Reading the interface of a minibinder against a shark and ray deaminase-domain protein

A histidine stands out among the leucines and methionines of a helix at the center of this site, with loops on either side. The target is cytidine and dCMP deaminase domain-containing protein 1-like from Elasmobranchii, possibly a single domain of it, and the binder is a helical minibinder of 85 residues. All structures and changes in binding here come from computation, not experiment.

Target sequence: MANAGNVKPSVRLKDKETLFMLLALHMEESPLCENPIRQNRADKEKNITINKTGIVICDSDSIQRVMMMDCSREQLHAAQLVMMNLATRARGCNVYLSRKPCTDCAKCLVQGGVRSVIFWPKDPEYSLENKDTGEKDSYEVNQIFRISSTIATPHVPIIDS

Starting binder: MPPEFDFKNLSEEEKEELSELGEFIAEILGIEKIDPDKLADNPKLQKIMFVGLFLIDPEDIKLERIRELAEKSYEFLKELVKERR

Predicted structure:
Amino acid sequence: MANAGNVKPSVRLKDKETLFMLLALHMEESPLCENPIRQNRADKEKNITINKTGIVICDSDSIQRVMMMDCSREQLHAAQLVMMNLATRARGCNVYLSRKPCTDCAKCLVQGGVRSVIFWPKDPEYSLENKDTGEKDSYEVNQIFRISSTIATPHVPIIDS
Amino acid sequence: MPPEFDFKNLSEEEKEELSELGEFIAEILGIEKIDPDKLADNPKLQKIMFVGLFLIDPEDIKLERIRELAEKSYEFLKELVKERR
Repeated sequence: MANAGNVKPSVRLKDKETLFMLLALHMEESPLCENPIRQNRADKEKNITINKTGIVICDSDSIQRVMMMDCSREQLHAAQLVMMNLATRARGCNVYLSRKPCTDCAKCLVQGGVRSVIFWPKDPEYSLENKDTGEKDSYEVNQIFRISSTIATPHVPIIDS
Repeated sequence: MPPEFDFKNLSEEEKEELSELGEFIAEILGIEKIDPDKLADNPKLQKIMFVGLFLIDPEDIKLERIRELAEKSYEFLKELVKERR
């Protein structure tokens, strides 16, 4: 006789935001995940790295249903993929990213009207061996969110309680 | 590197347990039910199952191979978080 369906397994974590951040981080490790394309940039932009990124997007109600999850692939950034697929359905949603979004992704998220962007802060999506250019991108991203209604919050999950 | 698991050679009992656990995981995440027959050819579903098994106490998992997968999920995700701190 199979176990009764009303006996629930024990849950190690109760915080959905931590779960969504872990899922985004694991989506970054997907075999399908690719580095985003570098648009027609001249040779003078050598050593530019667009890091693979995972994304989870949830609706904004109290149960936070996952609407979509994806990663950088098909030569697009993860946020670009999700926002293209959801379009107006992304308005007011909460986004979880495995990395700080680059300028292009930040603009995409703000323009789409997402409510919040929770991101892992250490290794941003736009990262260069040339520190000056990376810092300029990161500063611009901060300004994009500051002047918008989208709330961007860095978050480092804690899994050993 | 994520730990390897052979989703293509699941026994019928393993498929049934993954279906039960997948239903619980899907409810928690608010997503569509995870079909164990689709796991072998769907890396995104494999990632969802792998992360979702992190939630579940291994003592609640009956089959040894599935319990081992859940323990691998916990260890891998702990290491991944440490690498990103």

Each step makes one mutation in the running best and is judged against it.

Problem 1. Binder Ile56, in a loop, rests against target Pro9 and hydrogen-bonds through its backbone to target Arg12. What does I56V do?

Solution. The mutation is computed to be neutral, so the start remains the running best. Valine keeps both contacts, suggesting that isoleucine's extra carbon adds little.

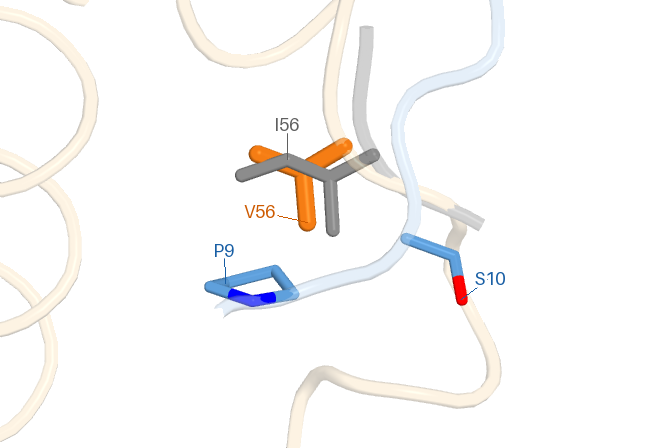
I56V near target Pro9 and Ser10, with the old side chain gray, the new one orange and target residues blue. These views use one predicted model apiece and draw its polar contacts as dashes; the text counts only contacts that most of the models share.

Problem 2. Glu83, on the binder's third helix, only grazes target Lys122. How does E83N fare?

Solution. It makes no appreciable computed difference and is not kept. Asparagine has no lasting contact with the target, and the glutamate probably contributes little.

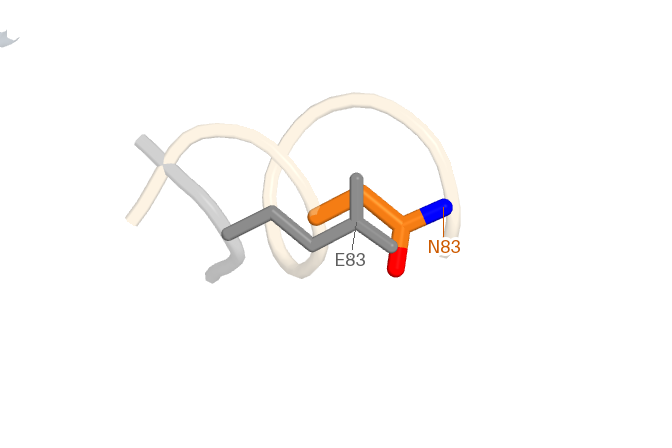
E83N, with no target residue close enough to draw.

Problem 3. Binder Arg84, on the third helix, forms a salt bridge with target Glu28. It also hydrogen-bonds to the target's Ser98 backbone, meets Trp120 through packing and a hydrogen bond, and lies near the like-charged Arg99. What follows from R84Y?

Solution. The change is computed to be unfavorable and is dropped. The variant cannot be placed reliably, but tyrosine's lack of a positive charge for target Glu28 is a plausible cause.

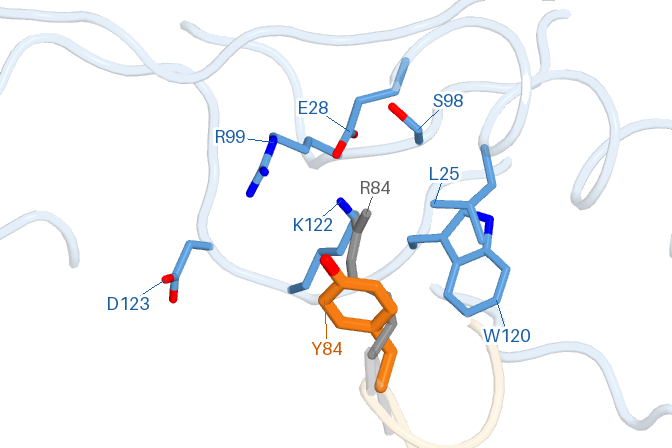
R84Y among target residues including Glu28, Ser98, Arg99 and Trp120.

Problem 4. Binder Asp60, in a loop, touches target Pro9 and hydrogen-bonds to the backbone and side chain of target Ser10. Does D60T matter?

Solution. The computed effect is neutral, and the running best stands. Threonine only brushes those residues, so the hydrogen bonds seem dispensable, perhaps because water can replace them.

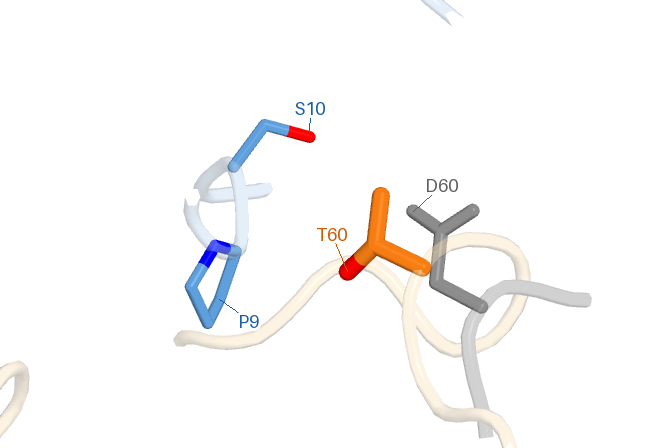
D60T beside target Pro9 and Ser10.

Problem 5. Phe50, on the binder's second helix, lies against target His26. What happens with F50K?

Solution. This mutation is computed to be strongly favorable and enters the running best. Lys50 itself makes no steady target contact. Elsewhere, binder Lys47 gains a hydrogen bond to target His26, and binder Phe76 and Arg84 reach target Glu29 and Arg99, respectively, while binder Asp57 loses its backbone bond to target Ser10. Removing the bulky ring may let its neighbors settle better around the target helix.

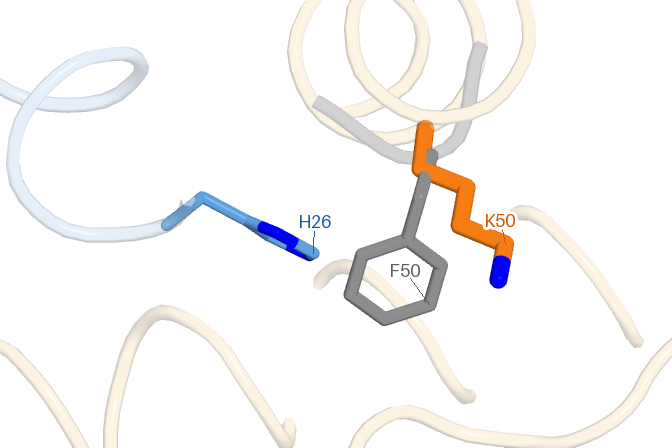
F50K next to target His26.

Problem 6. Binder Arg84 now lies against target Leu25, Arg99, Trp120 and Lys122, still bonded to Glu28 and Ser98. What is the effect of R84S?

Solution. Serine is computed to be strongly unfavorable, and arginine stays. No dependable model of the complex emerges, though so short a side chain presumably cannot reach arginine's polar partners.

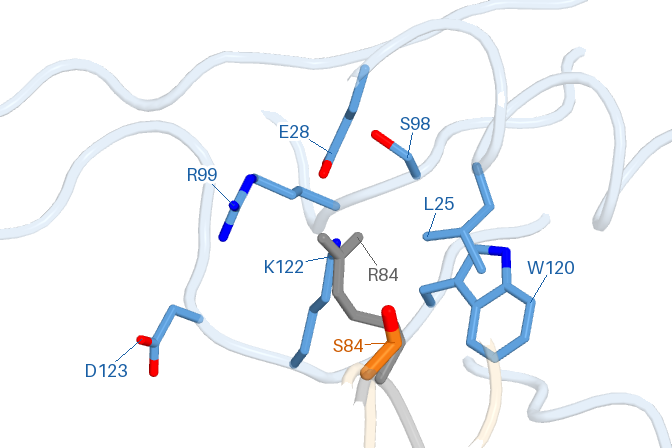
R84S with nearby target residues including Leu25, Glu28, Ser98 and Trp120.

Problem 7. Leu55, at the end of the binder's second helix, contacts target Leu13 and Leu19 and shares a backbone hydrogen bond with target Arg12. How does L55S compare?

Solution. It is computed to be highly unfavorable and is set aside. The binding geometry is uncertain, but a small polar residue would likely leave the target's leucines poorly covered.

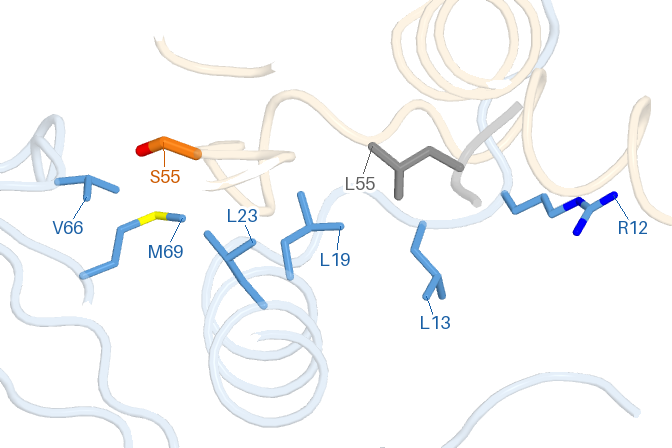
L55S laid onto the earlier design's pose, near target Arg12, Leu13, Leu19 and Leu23.

Problem 8. In the running best, binder Ile56 touches only target Pro9. What should be expected of I56N?

Solution. The computed result is strongly unfavorable, so isoleucine remains. Asparagine's contacts cannot be assigned with confidence. Since valine is tolerated in step 1, the position may need a nonpolar, beta-branched side chain more than an exact size.

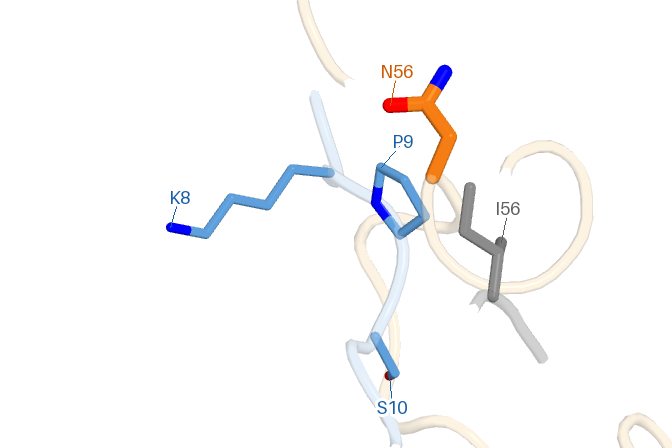
I56N laid onto the earlier design's pose, beside target Lys8, Pro9 and Ser10.

Problem 9. Binder Leu55 still sits against target Leu13 and Leu19, its backbone paired with target Arg12. What does L55D bring?

Solution. Aspartate is computed to be very unfavorable and is discarded. There is no trustworthy structure to inspect, but as with serine, lost hydrophobic packing is the likely cause. Burying a charge could add to the cost.

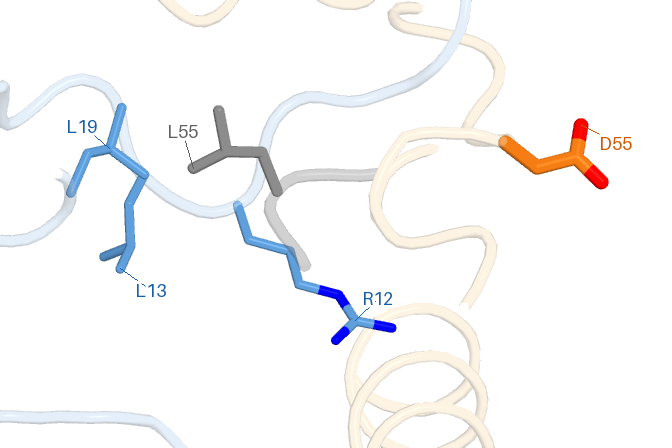
L55D laid onto the earlier design's pose, with target Arg12, Leu13 and Leu19.

Problem 10. Phe24, on the binder's first helix, covers target Pro9 and Val11. How does F24K turn out?

Solution. The swap is computed to be strongly unfavorable and is not adopted. The variant's position on the target is unresolved. Lysine is probably a poor substitute for a ring lying on nonpolar side chains.

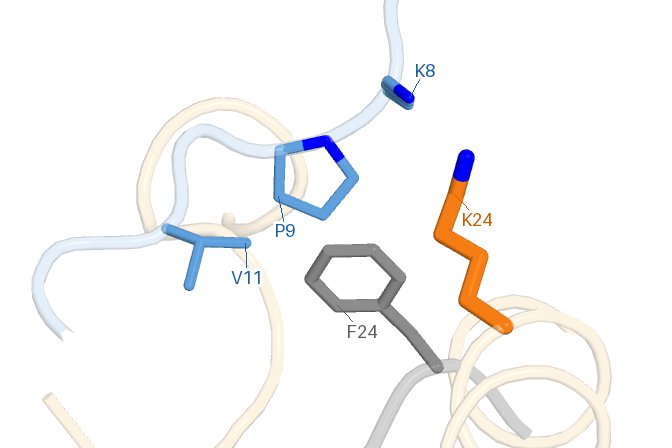
F24K laid onto the earlier design's pose, by target Lys8, Pro9 and Val11.

Problem 11. Binder Asp57, in a loop, makes only glancing contact with target Ser10 and Arg12. What comes of D57Q?

Solution. Glutamine is computed to be highly unfavorable, leaving the running best unchanged. No reliable arrangement is found, and aspartate's slight contacts do not explain the loss.

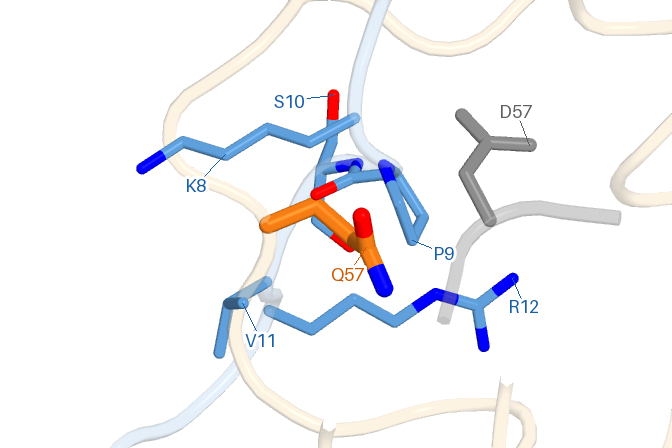
D57Q laid onto the earlier design's pose, along target Lys8 through Arg12.

Problem 12. Binder Arg84 pairs with target Glu28 and also lies close to target Arg99 and Lys122. Which way does the charge reversal R84E go?

Solution. The reversal is computed to be strongly unfavorable and is rejected. Glu84 holds no steady contact, perhaps because target Glu28 repels it. New contacts from binder Phe24, Asp57 and Tyr74 to target Lys8, Ser10 and Asp160, respectively, do not compensate.

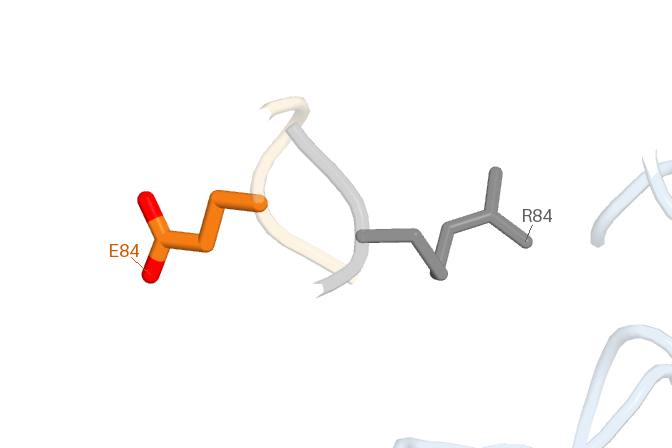
R84E with the old binder laid onto the new pose and no target residue near enough to draw.

Problem 13. Ile28, on the binder's first helix, leans on target Val11. What does I28F do?

Solution. It is computed to be favorable and joins F50K in the running best. The ring lies against target Lys16 and Leu19, although binder Arg85 loses a hydrogen bond to target Lys122. The larger side chain likely covers more nonpolar surface at the start of the target helix.

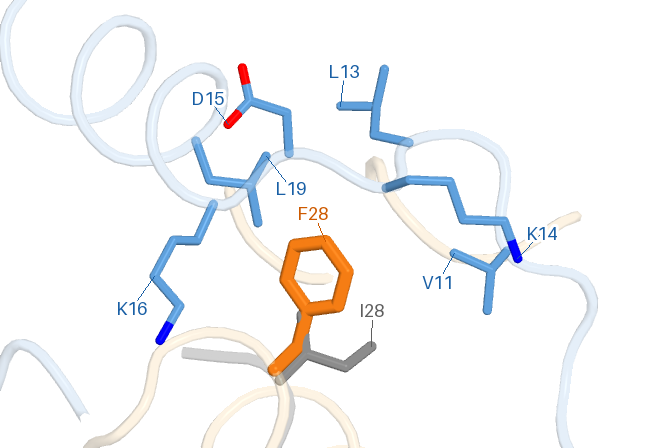
I28F near target Val11, Leu13, Lys16 and Leu19.

Problem 14. With Phe28 in the binder, its Leu55 keeps the same contacts with target Arg12, Leu13 and Leu19. How does L55S fare here?

Solution. Again it is computed to be strongly unfavorable, and leucine is retained. Serine keeps the backbone bond to target Arg12 but loses both leucines, which points to side-chain packing as what matters. Binder Val51, Glu83 and Arg84 also lose contact with target Leu22, Lys122 and Leu25, respectively.

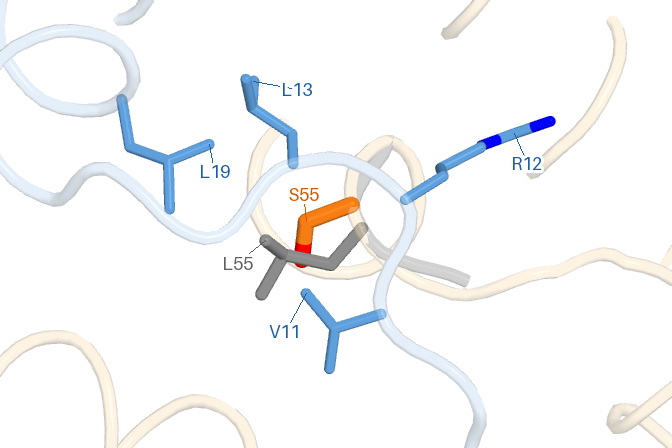
L55S with target Val11, Arg12, Leu13 and Leu19.

Problem 15. Phe54, on the binder's second helix, sits among target Leu13, Leu22 and Ile159. What is the result of F54A?

Solution. Alanine is computed to be unfavorable and is not carried forward. It merely skims target Arg12, and the same contacts elsewhere disappear as in step 14. A methyl group seems too small to span this hydrophobic patch.

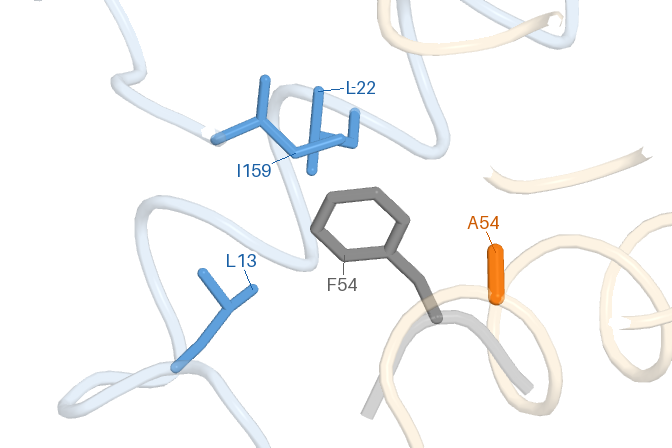
F54A amid target Leu13, Leu22 and Ile159.

Problem 16. Binder Arg84 retains its bonds to target Glu28 and Ser98 and its packing around target Trp120. What does R84S do in the present running best?

Solution. The computed change is strongly unfavorable, so arginine is kept. Serine still touches target Leu25, Trp120 and Lys122 but lacks the salt bridge and the bond to Ser98. Those polar links probably explain why arginine outranks every replacement tried.

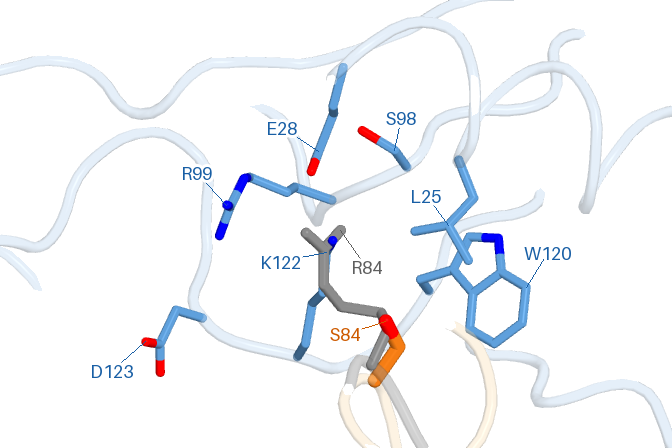
R84S near target Leu25, Glu28, Ser98, Trp120 and Lys122.

Problem 17. Lys47, on the binder's second helix, hydrogen-bonds to target His26 and lies along both it and target Met27. How does K47V compare?

Solution. Valine is computed to be favorable and becomes part of the running best. It gives up the hydrogen bond but contacts target His26, Met27 and Met69, a surface that may prefer a nonpolar partner. Wider shifts could also contribute. Binder Pro43 and Lys44 gain target Leu32 and Met27, respectively, and binder Phe24 trades target Val11 for Val7, while binder Leu55 and Ile56 let go of target Arg12 and Pro9.

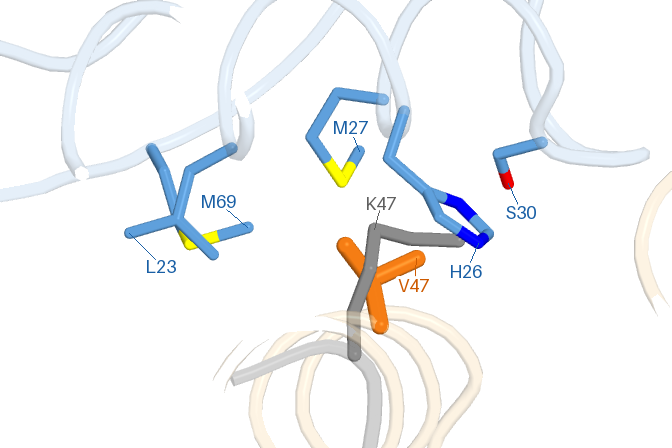
K47V near target His26, Met27 and Met69.

Problem 18. Pro43, early in the binder's second helix, touches target Leu32. What happens with P43R?

Solution. The mutation is computed to be strongly unfavorable, and proline stays. Arginine contacts target Pro31 and Leu32. Despite gains elsewhere, binder Leu29 and Lys44 lose their packing against target Phe20 and Met69, respectively. The local contacts give no clear explanation, though proline's rigidity may help position the helix.

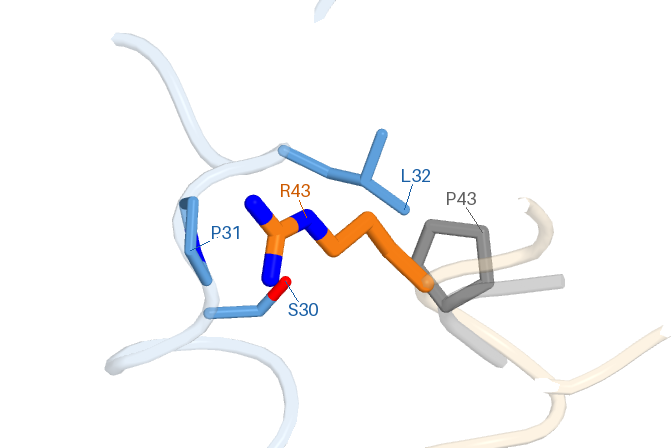
P43R beside target Ser30, Pro31 and Leu32.

The best design overall carries F50K, I28F and K47V, and its predicted binding is far better than that of the start.

Final binder: MPPEFDFKNLSEEEKEELSELGEFIAEFLGIEKIDPDKLADNPKLQVIMKVGLFLIDPEDIKLERIRELAEKSYEFLKELVKERR

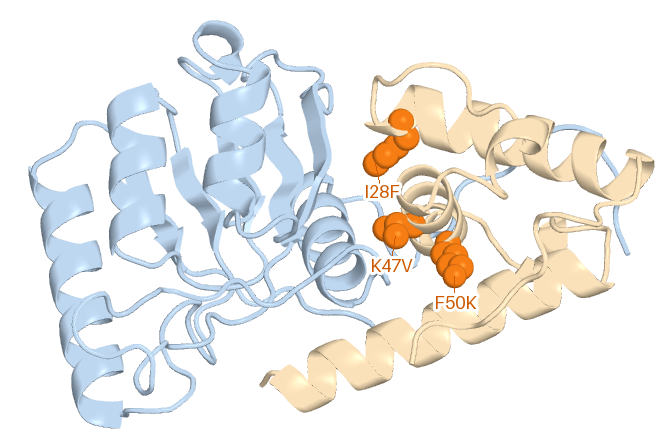
The whole final complex, with the target pale blue, the binder pale orange and side chains that differ from the start as orange spheres.

The predictions favor a hydrophobic binder face along the target's central helix and neighboring loops. It has an aromatic ring at position 28 for target Lys16 and Leu19, and valine at 47 for target His26, Met27 and Met69. Phenylalanine at 54 and leucine at 55 cover the target's leucines. Beside the target's N-terminal loop, the predictions favor phenylalanine at 24 and isoleucine or valine at 56. The main polar anchor is binder Arg84, reaching target Glu28 and the Ser98 backbone.

They also favor lysine over phenylalanine at binder position 50, and keeping binder Pro43 and Asp57 for less evident reasons, while positions 60 and 83 tolerate the mutations tried. They argue against polar residues at binder positions 24, 55 and 56, against shrinking the ring at 54, and against giving up the arginine at 84.